Minibinder edits against a heavy-metal-associated domain

Target, a heavy-metal-associated domain-containing protein from Gammaproteobacteria: MQANFEIQNMKCMGCVSAVKKAVEALDGVTAVEVDLEGGKATVSGDFDPEQVARVITEAGYPAKVAG

Starting binder, 78 residues: PRYPSSYVRREVLRADRRVRGSGVPASFVRDFRHFKDWAFEQLGEEEEISERLFRLIMRELRSFMRELEMLQRLIAAQ

Here is the predicted structure of the unmutated complex.
């Protein structure tokens, strides 16, 4: 499956890296693409979208499922 | 690759010392730490890096330092 997320407060490539690492640590995630300027991420695999949003938010970057 | 990674490492570490001693909001310190970790990961063990990577890291570092200077001025004005 593939889900999109809206992410706030990402300022730099370090922020992108932190988001990728937090999401990649979840079981079932196979790919993560982050768009820094758009404030978005696309996640592929077998996962709970709300858990992904929580993990990104807990990393410091408020996130929600976009669609 | 034409740019010494050691120069970039030194500049990032010098900036890190300024950030840690600055008293700025925790979110700034967190974002800078993520930047530092990412930058060191990009540098890896190579002695030289590409111009593209060099410009990217240094541009982001300068942006952090401009924001740090602004925040420090606001704190000092309190």
């Amino acid at each position: 499956m593939q889900a999109n997320f809206e992410i706030q407060n990402m300022k730099c490539m370090g922020c992108v890296s932190a988001v990728k690492k937090a999401v990649e640590a979840l079981d079932g995630v196979t790919a993560v693409e982050v768009d820094l300027e758009g404030g978005k991420a696309t996640v592929s695999g077998d996962f709970d979208p709300e858990q992904v949003a929580r993990v990104i938010t807990e990393a410091g970057y408020p996130a929600k499922v976009a669609g | 690759p034409r740019y010494p990674s050691s120069y970039v490492r030194r500049e990032v570490l010098r900036a890190d010392r300024r950030v840690r001693g600055s008293g700025v909001p925790a979110s700034f310190v967190r974002d800078f730490r993520h930047f530092k970790d990412w930058a060191f990961e990009q540098l890896g063990e190579e002695e030289e890096i590409s111009e593209r990577l060099f410009r990217l890291i240094m541009r982001e570092l300068r942006s952090f330092m401009r924001e740090l200077e602004m925040l420090q001025r606001l704190i000092a004005a309190q």

The site spans target loop residues Lys11, Cys12, Gly60 and Tyr61, the helical stretch from Met13 to Lys21, and nearby Leu36 and Ala59. The binder faces it with helices 2 and 3. All complexes here are models, and all binding outcomes are predictions drawn from them. Edited residues are the binder's, and their contact partners are the target's.

Round 1 combines p.Glu60Tyr and p.Phe64Leu in helix 3. Glu60 rests against Cys12 and Met13 and hydrogen-bonds to the Met13 backbone, while Phe64 lies against Cys12. Carrying both edits, the binder is predicted to bind worse than the starting design. No reliable pose emerges. Tyrosine may be unable to replace the carboxylate's backbone bond, though either edit could be responsible.

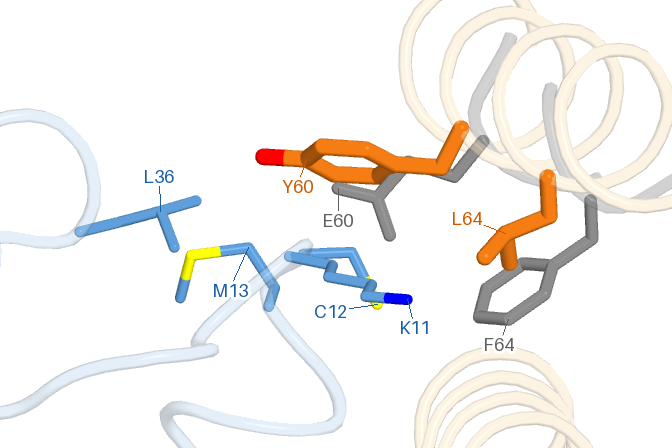
p.Glu60Tyr and p.Phe64Leu, old side chains gray and new ones orange, with target Lys11, Cys12 and Met13 in blue. The close-ups each come from a single predicted structure, whose polar contacts are dashed; the description keeps to bonds found in a majority of the models.

Round 2 pairs p.Phe35Leu with p.Glu60Leu. Phe35, in helix 2, grazes Cys12 and Gly14, and Glu60 holds Cys12 and Met13. This variant is likely to bind far less avidly than the starting design. Its placement is uncertain, perhaps because a leucine side chain cannot accept Glu60's hydrogen bond.

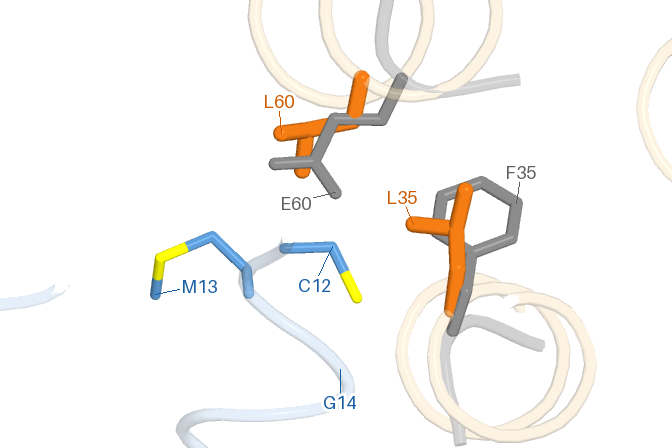
p.Phe35Leu and p.Glu60Leu beside target Cys12, Met13 and Gly14.

Round 3 makes p.Asp16Glu in helix 1, where Asp16 has no lasting target contact. One would expect this variant to bind more tightly, and it becomes the working design. Glu16 also stays clear of the target. Glutamate suits helices better than aspartate, so it may steady the fold.

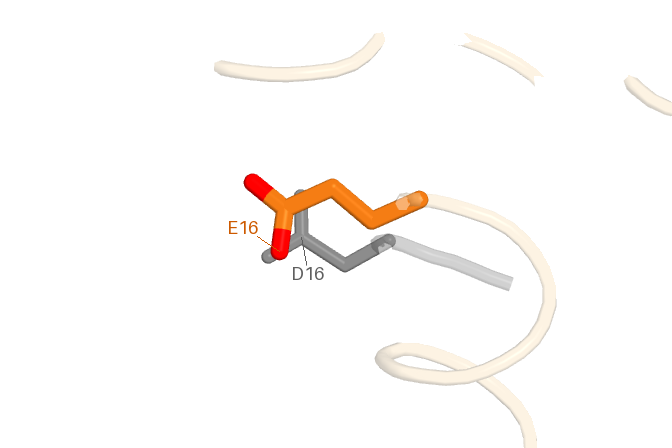
p.Asp16Glu, with no target residue close enough to draw.

Round 4 applies p.Glu60Tyr and p.Phe64Leu to this new background, where Glu60 keeps its contacts and Phe64 touches Lys11 and Cys12. Interaction with the target is predicted to be strongly disfavoured. The pair again leaves the pose unresolved, consistent with a need for the backbone bond.

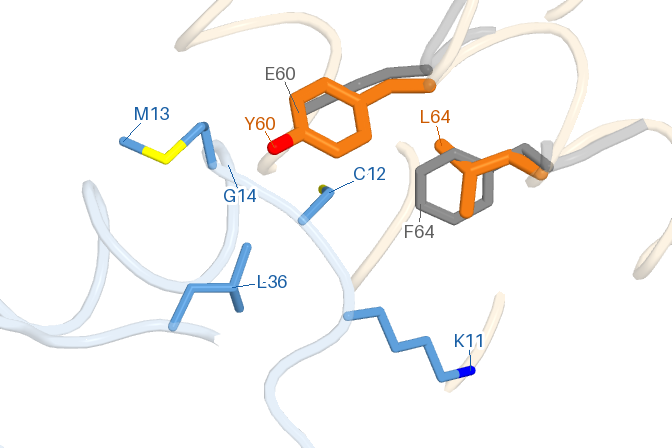
p.Glu60Tyr and p.Phe64Leu near target Lys11, Cys12, Met13 and Gly14.

Round 5 brings p.Asp31Thr to helix 2. Asp31 lies against Lys11, forms a salt bridge with it and hydrogen-bonds to Tyr61. The modelled hold on the target is about the same, and the working design stands. Thr31 only brushes Cys15 and Tyr61. Asp31's polar contacts seem dispensable, possibly because binder Glu67 also pairs with Lys11.

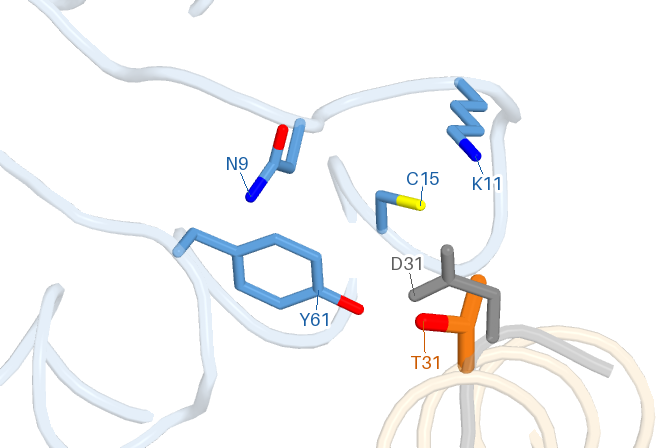
p.Asp31Thr among target Asn9, Lys11, Cys15 and Tyr61.

Round 6 tests p.Phe64Leu alone, removing the ring that meets Lys11 and Cys12. The binder is predicted to bind worse than the working design. Leu64 makes no lasting contact, Asp31 loses Lys11, and Glu60 loses its backbone bond. In this background, the ring may help seat its neighbours.

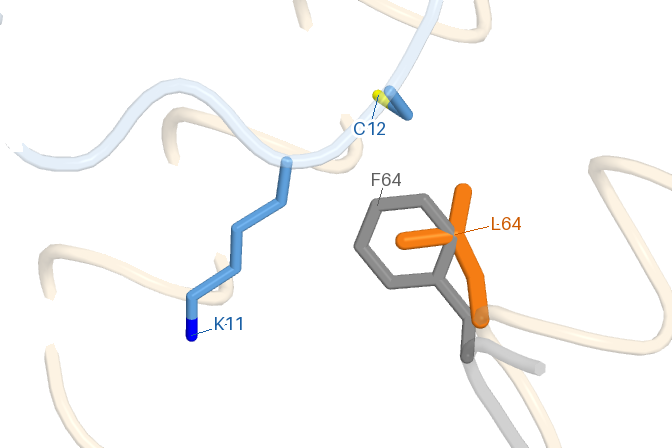
p.Phe64Leu beside target Lys11 and Cys12.

Round 7 makes p.Glu60Ser alone, at the residue that contacts Cys12 and bonds to the Met13 backbone. The variant is likely to bind far less avidly, and it has no dependable pose. Met13 begins a target helix, where free backbone NH groups welcome a negative charge. Serine is probably too short, and lacks the charge, to serve there.

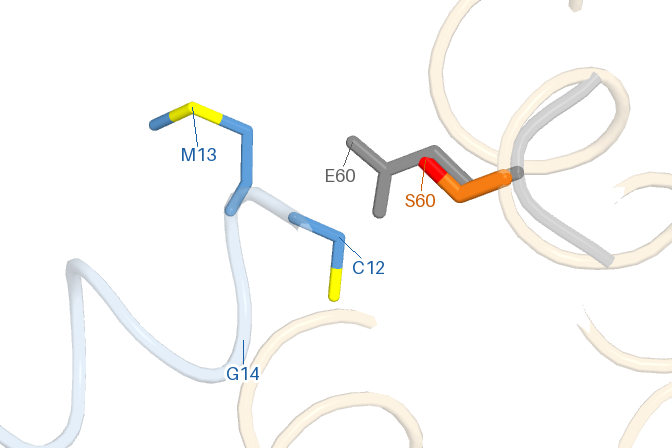
p.Glu60Ser facing target Cys12, Met13 and Gly14.

Round 8 combines p.Pro1Gly, p.Asp31Thr and p.Arg52Glu. Pro1 at the terminus and Arg52 in helix 3 lack steady contacts, while Asp31 engages Lys11 and Tyr61. One would expect tighter binding, and all three edits enter the working design. Gly1 and Glu52 stay off the target, Thr31 skims Cys15 and Tyr61, and Glu60 no longer rests on Met13. These contacts do not explain the gain. Since p.Asp31Thr alone was about neutral, the other edits probably contribute.

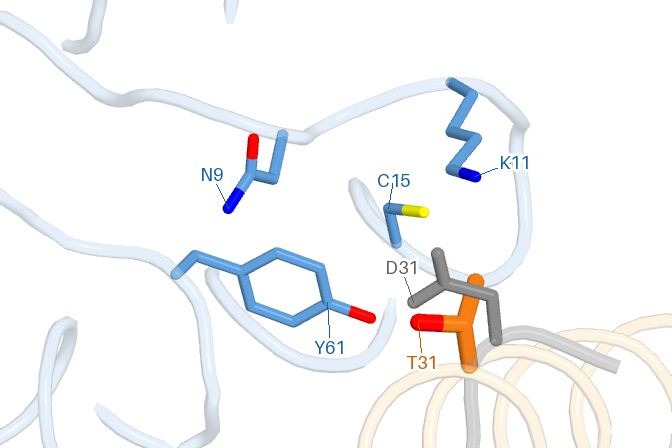
p.Asp31Thr with target Asn9, Lys11, Cys15 and Tyr61.

Round 9 joins p.Glu41His and p.Glu60Phe. Glu41, in helix 2, forms a salt bridge with Lys21, and Glu60 now touches Cys12. Interaction is expected to be strongly disfavoured. The model cannot place the binder with confidence, plausibly because both acids are gone from positions facing positive or partly positive groups.

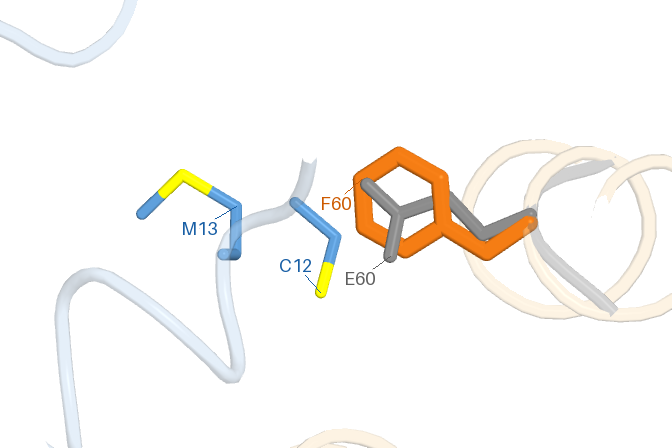
p.Glu60Phe near target Cys12 and Met13, with the variant laid onto the earlier design's pose.

Round 10 pairs p.Ser50Glu with p.Phe64Leu. Ser50 is a loop residue without steady contacts, and Phe64 lies against Cys12. The computed hold is tighter, and both edits are kept. Neither new residue engages the target, but Phe35 now meets Cys12, Glu60 regains Met13, and Glu67 leans on Lys11. Given round 6, the effect of Leu64 seems to depend on context, whether Glu50 or the round 8 edits.

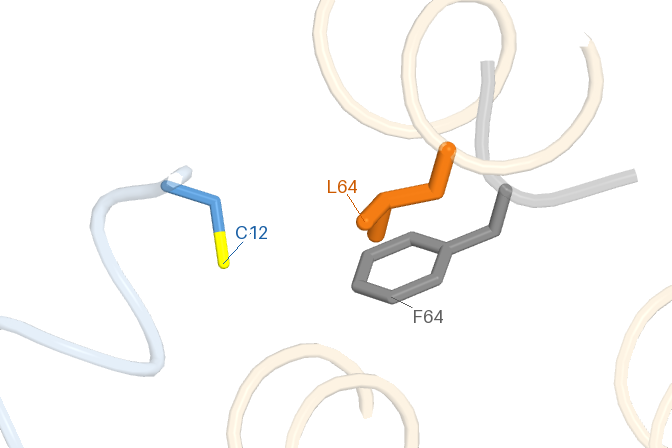
p.Phe64Leu next to target Cys12.

Round 11 makes p.Leu56Ile and p.Glu60Tyr in helix 3. Leu56 has no regular partner, while Glu60 touches Cys12 and Met13 and makes the backbone bond. Carrying these edits, the binder is predicted to bind far worse. No trustworthy pose results, and the missing carboxylate is again the likelier cause.

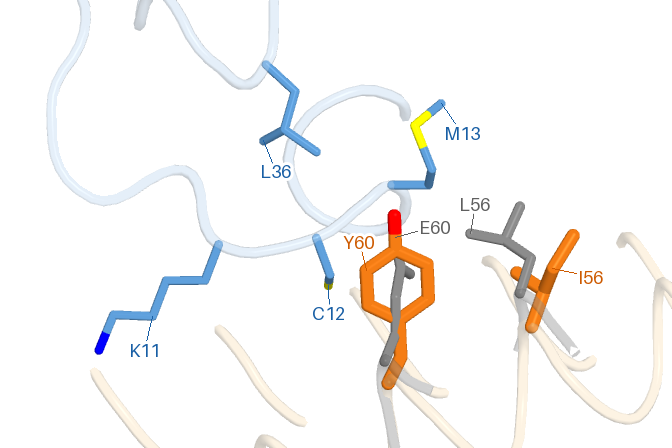
p.Leu56Ile and p.Glu60Tyr near target Lys11, Cys12, Met13 and Leu36.

Round 12 introduces p.Leu68Phe at a helix 3 position with no steady contact. The variant is likely to bind about as well as the working design, and is not kept. Phe68 makes no lasting contact either, so the ring apparently adds nothing to the interface.

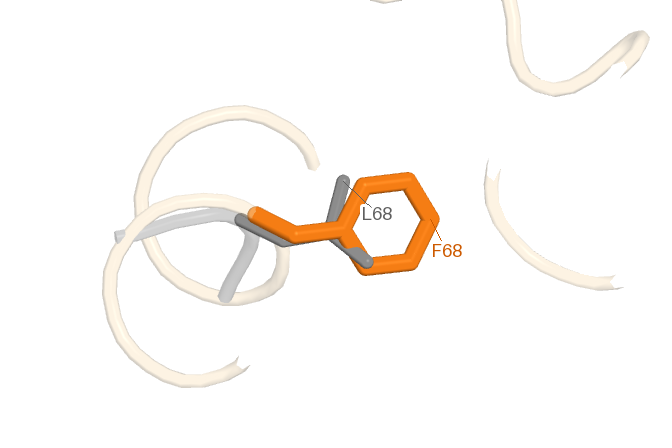
p.Leu68Phe, with no target residue in drawing range.

Round 13 combines p.His34Tyr, p.Phe35Tyr and p.Glu60Gln. His34, in helix 2, sits against Gly14, Ala18 and Tyr61 and hydrogen-bonds to Tyr61. Phe35 touches Cys12, and Glu60 grips Cys12 and Met13. One would expect much weaker binding. The pose is undetermined. The tyrosines may crowd the site, and glutamine lacks glutamate's charge, but these effects cannot be separated.

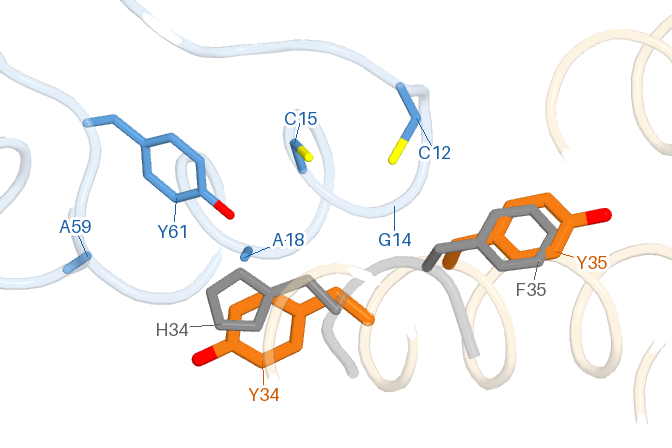
p.His34Tyr and p.Phe35Tyr among target Cys12, Gly14, Ala18 and Tyr61.

Round 14 pairs p.Arg30His with p.His34Phe in helix 2. Arg30 lies over Gly60, and His34 nestles against Gly14, Ala18 and Tyr61. Interaction is predicted to be strongly disfavoured, with no clear pose. Phenylalanine cannot hydrogen-bond to Tyr61 as histidine does, and the shorter His30 may also miss Gly60.

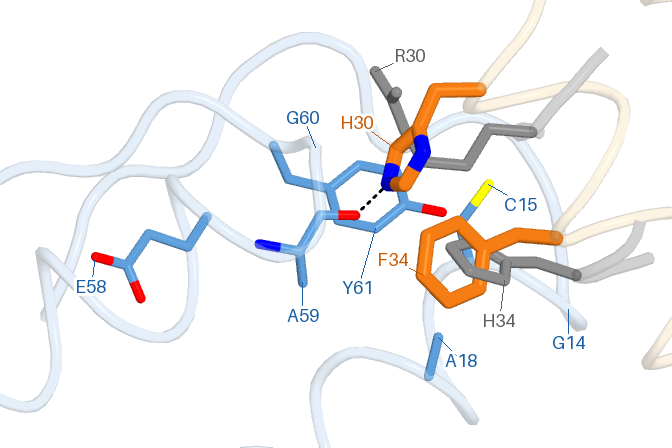
p.Arg30His and p.His34Phe near target Gly14, Ala18, Gly60 and Tyr61.

Round 15 makes p.Ala39Val in helix 2 and p.Ala77Leu in helix 3, where neither alanine has a steady target contact. The modelled hold is tighter, and both edits join the working design. The new residues also remain off the interface. Their added hydrophobic bulk might improve the binder's own packing, though neither can be credited individually.

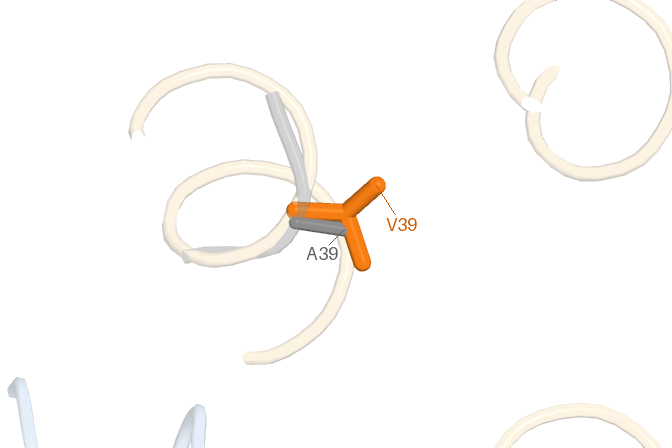
p.Ala39Val, with no target residue near enough to show.

Round 16 combines p.Glu41Asp and p.Leu56Ala. Glu41 pairs with Lys21, and Leu56 now grazes Met13. The binder is predicted to bind far worse. Asp41 keeps the salt bridge, but Ala56 falls short of Met13 and Glu60 loses its backbone bond. Shortening either side chain may shift the binder enough to disturb that bond.

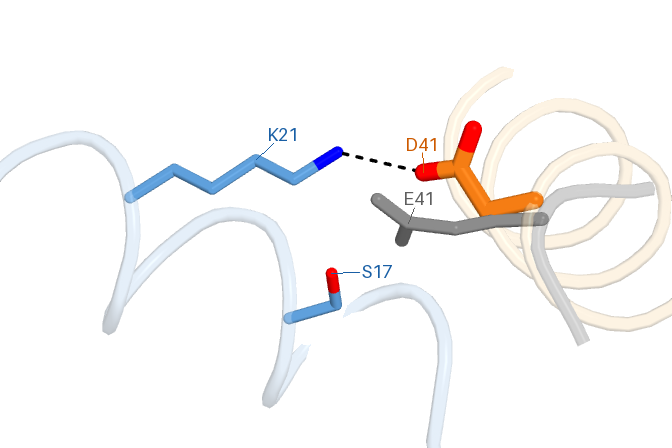
p.Glu41Asp facing target Ser17 and Lys21.

Round 17 joins p.His34Asn and p.Phe35Leu, replacing the ring against Gly14, Ala18 and Tyr61 and the ring on Cys12. This variant is likely to bind far less avidly. Its position on the target is unclear. Asparagine can hydrogen-bond, but the smaller side chains probably cover this surface poorly.

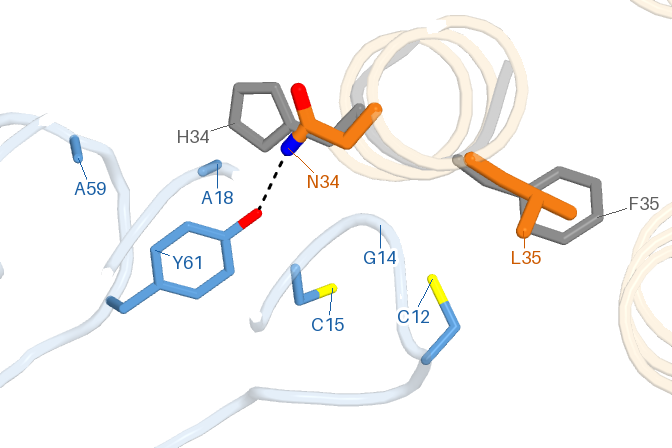
p.His34Asn and p.Phe35Leu near target Cys12, Gly14, Ala18 and Tyr61.

Round 18 combines p.Arg30Gln, p.Phe35Leu and p.Glu41Val, whose original residues meet Gly60, Cys12 and Lys21 respectively. One would expect much weaker binding. Leu35 still touches Cys12, but Gln30 only skims Ala59 and Gly60, and Val41 has no steady partner. The lost salt bridge and thinner contact at Gly60 are plausible causes.

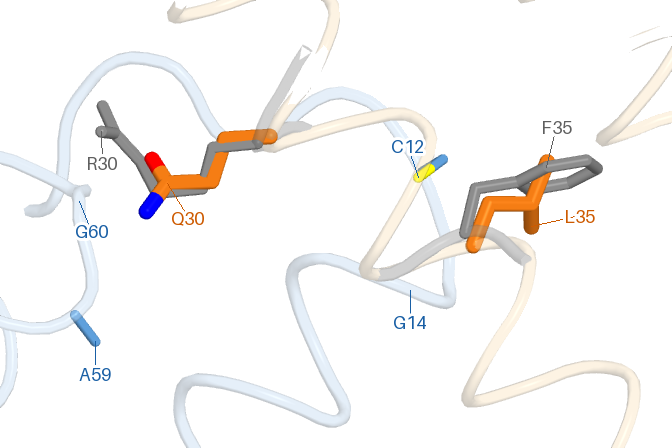
p.Arg30Gln and p.Phe35Leu beside target Cys12, Gly14, Ala59 and Gly60.

The best design is the one from round 15, carrying p.Pro1Gly, p.Asp16Glu, p.Asp31Thr, p.Ala39Val, p.Ser50Glu, p.Arg52Glu, p.Phe64Leu and p.Ala77Leu. It is predicted to bind far better than the starting binder, with a confidently modelled interface.

Final sequence: GRYPSSYVRREVLRAERRVRGSGVPASFVRTFRHFKDWVFEQLGEEEEIEEELFRLIMRELRSLMRELEMLQRLIALQ

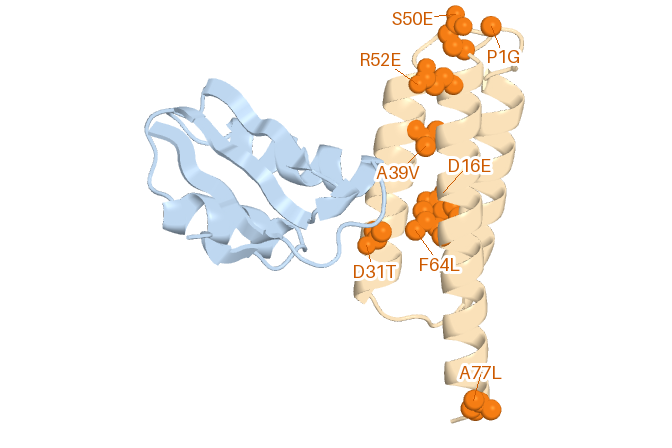
The final complex, target pale blue and binder pale orange, with side chains that differ from the start as orange spheres.

Against this target, the predictions most clearly favour a long acidic side chain at binder position 60, reaching the Met13 backbone. They also favour His34, a compact ring that hydrogen-bonds to Tyr61, along with Phe35 on Cys12, the long Arg30 over Gly60, and Glu41 opposite Lys21, although these positions were only edited in combinations. Trp38, covering Met13, Gly14 and Ser17, and Glu67, paired with Lys11, complete the interface but were never varied.

The models argue against replacing Glu60 or His34, and against trimming Glu41 and Leu56 together. Position 31 tolerates threonine, and position 64 accepts leucine in some contexts. The predicted gains come from keeping the central contacts while editing the periphery and the rest of the binder.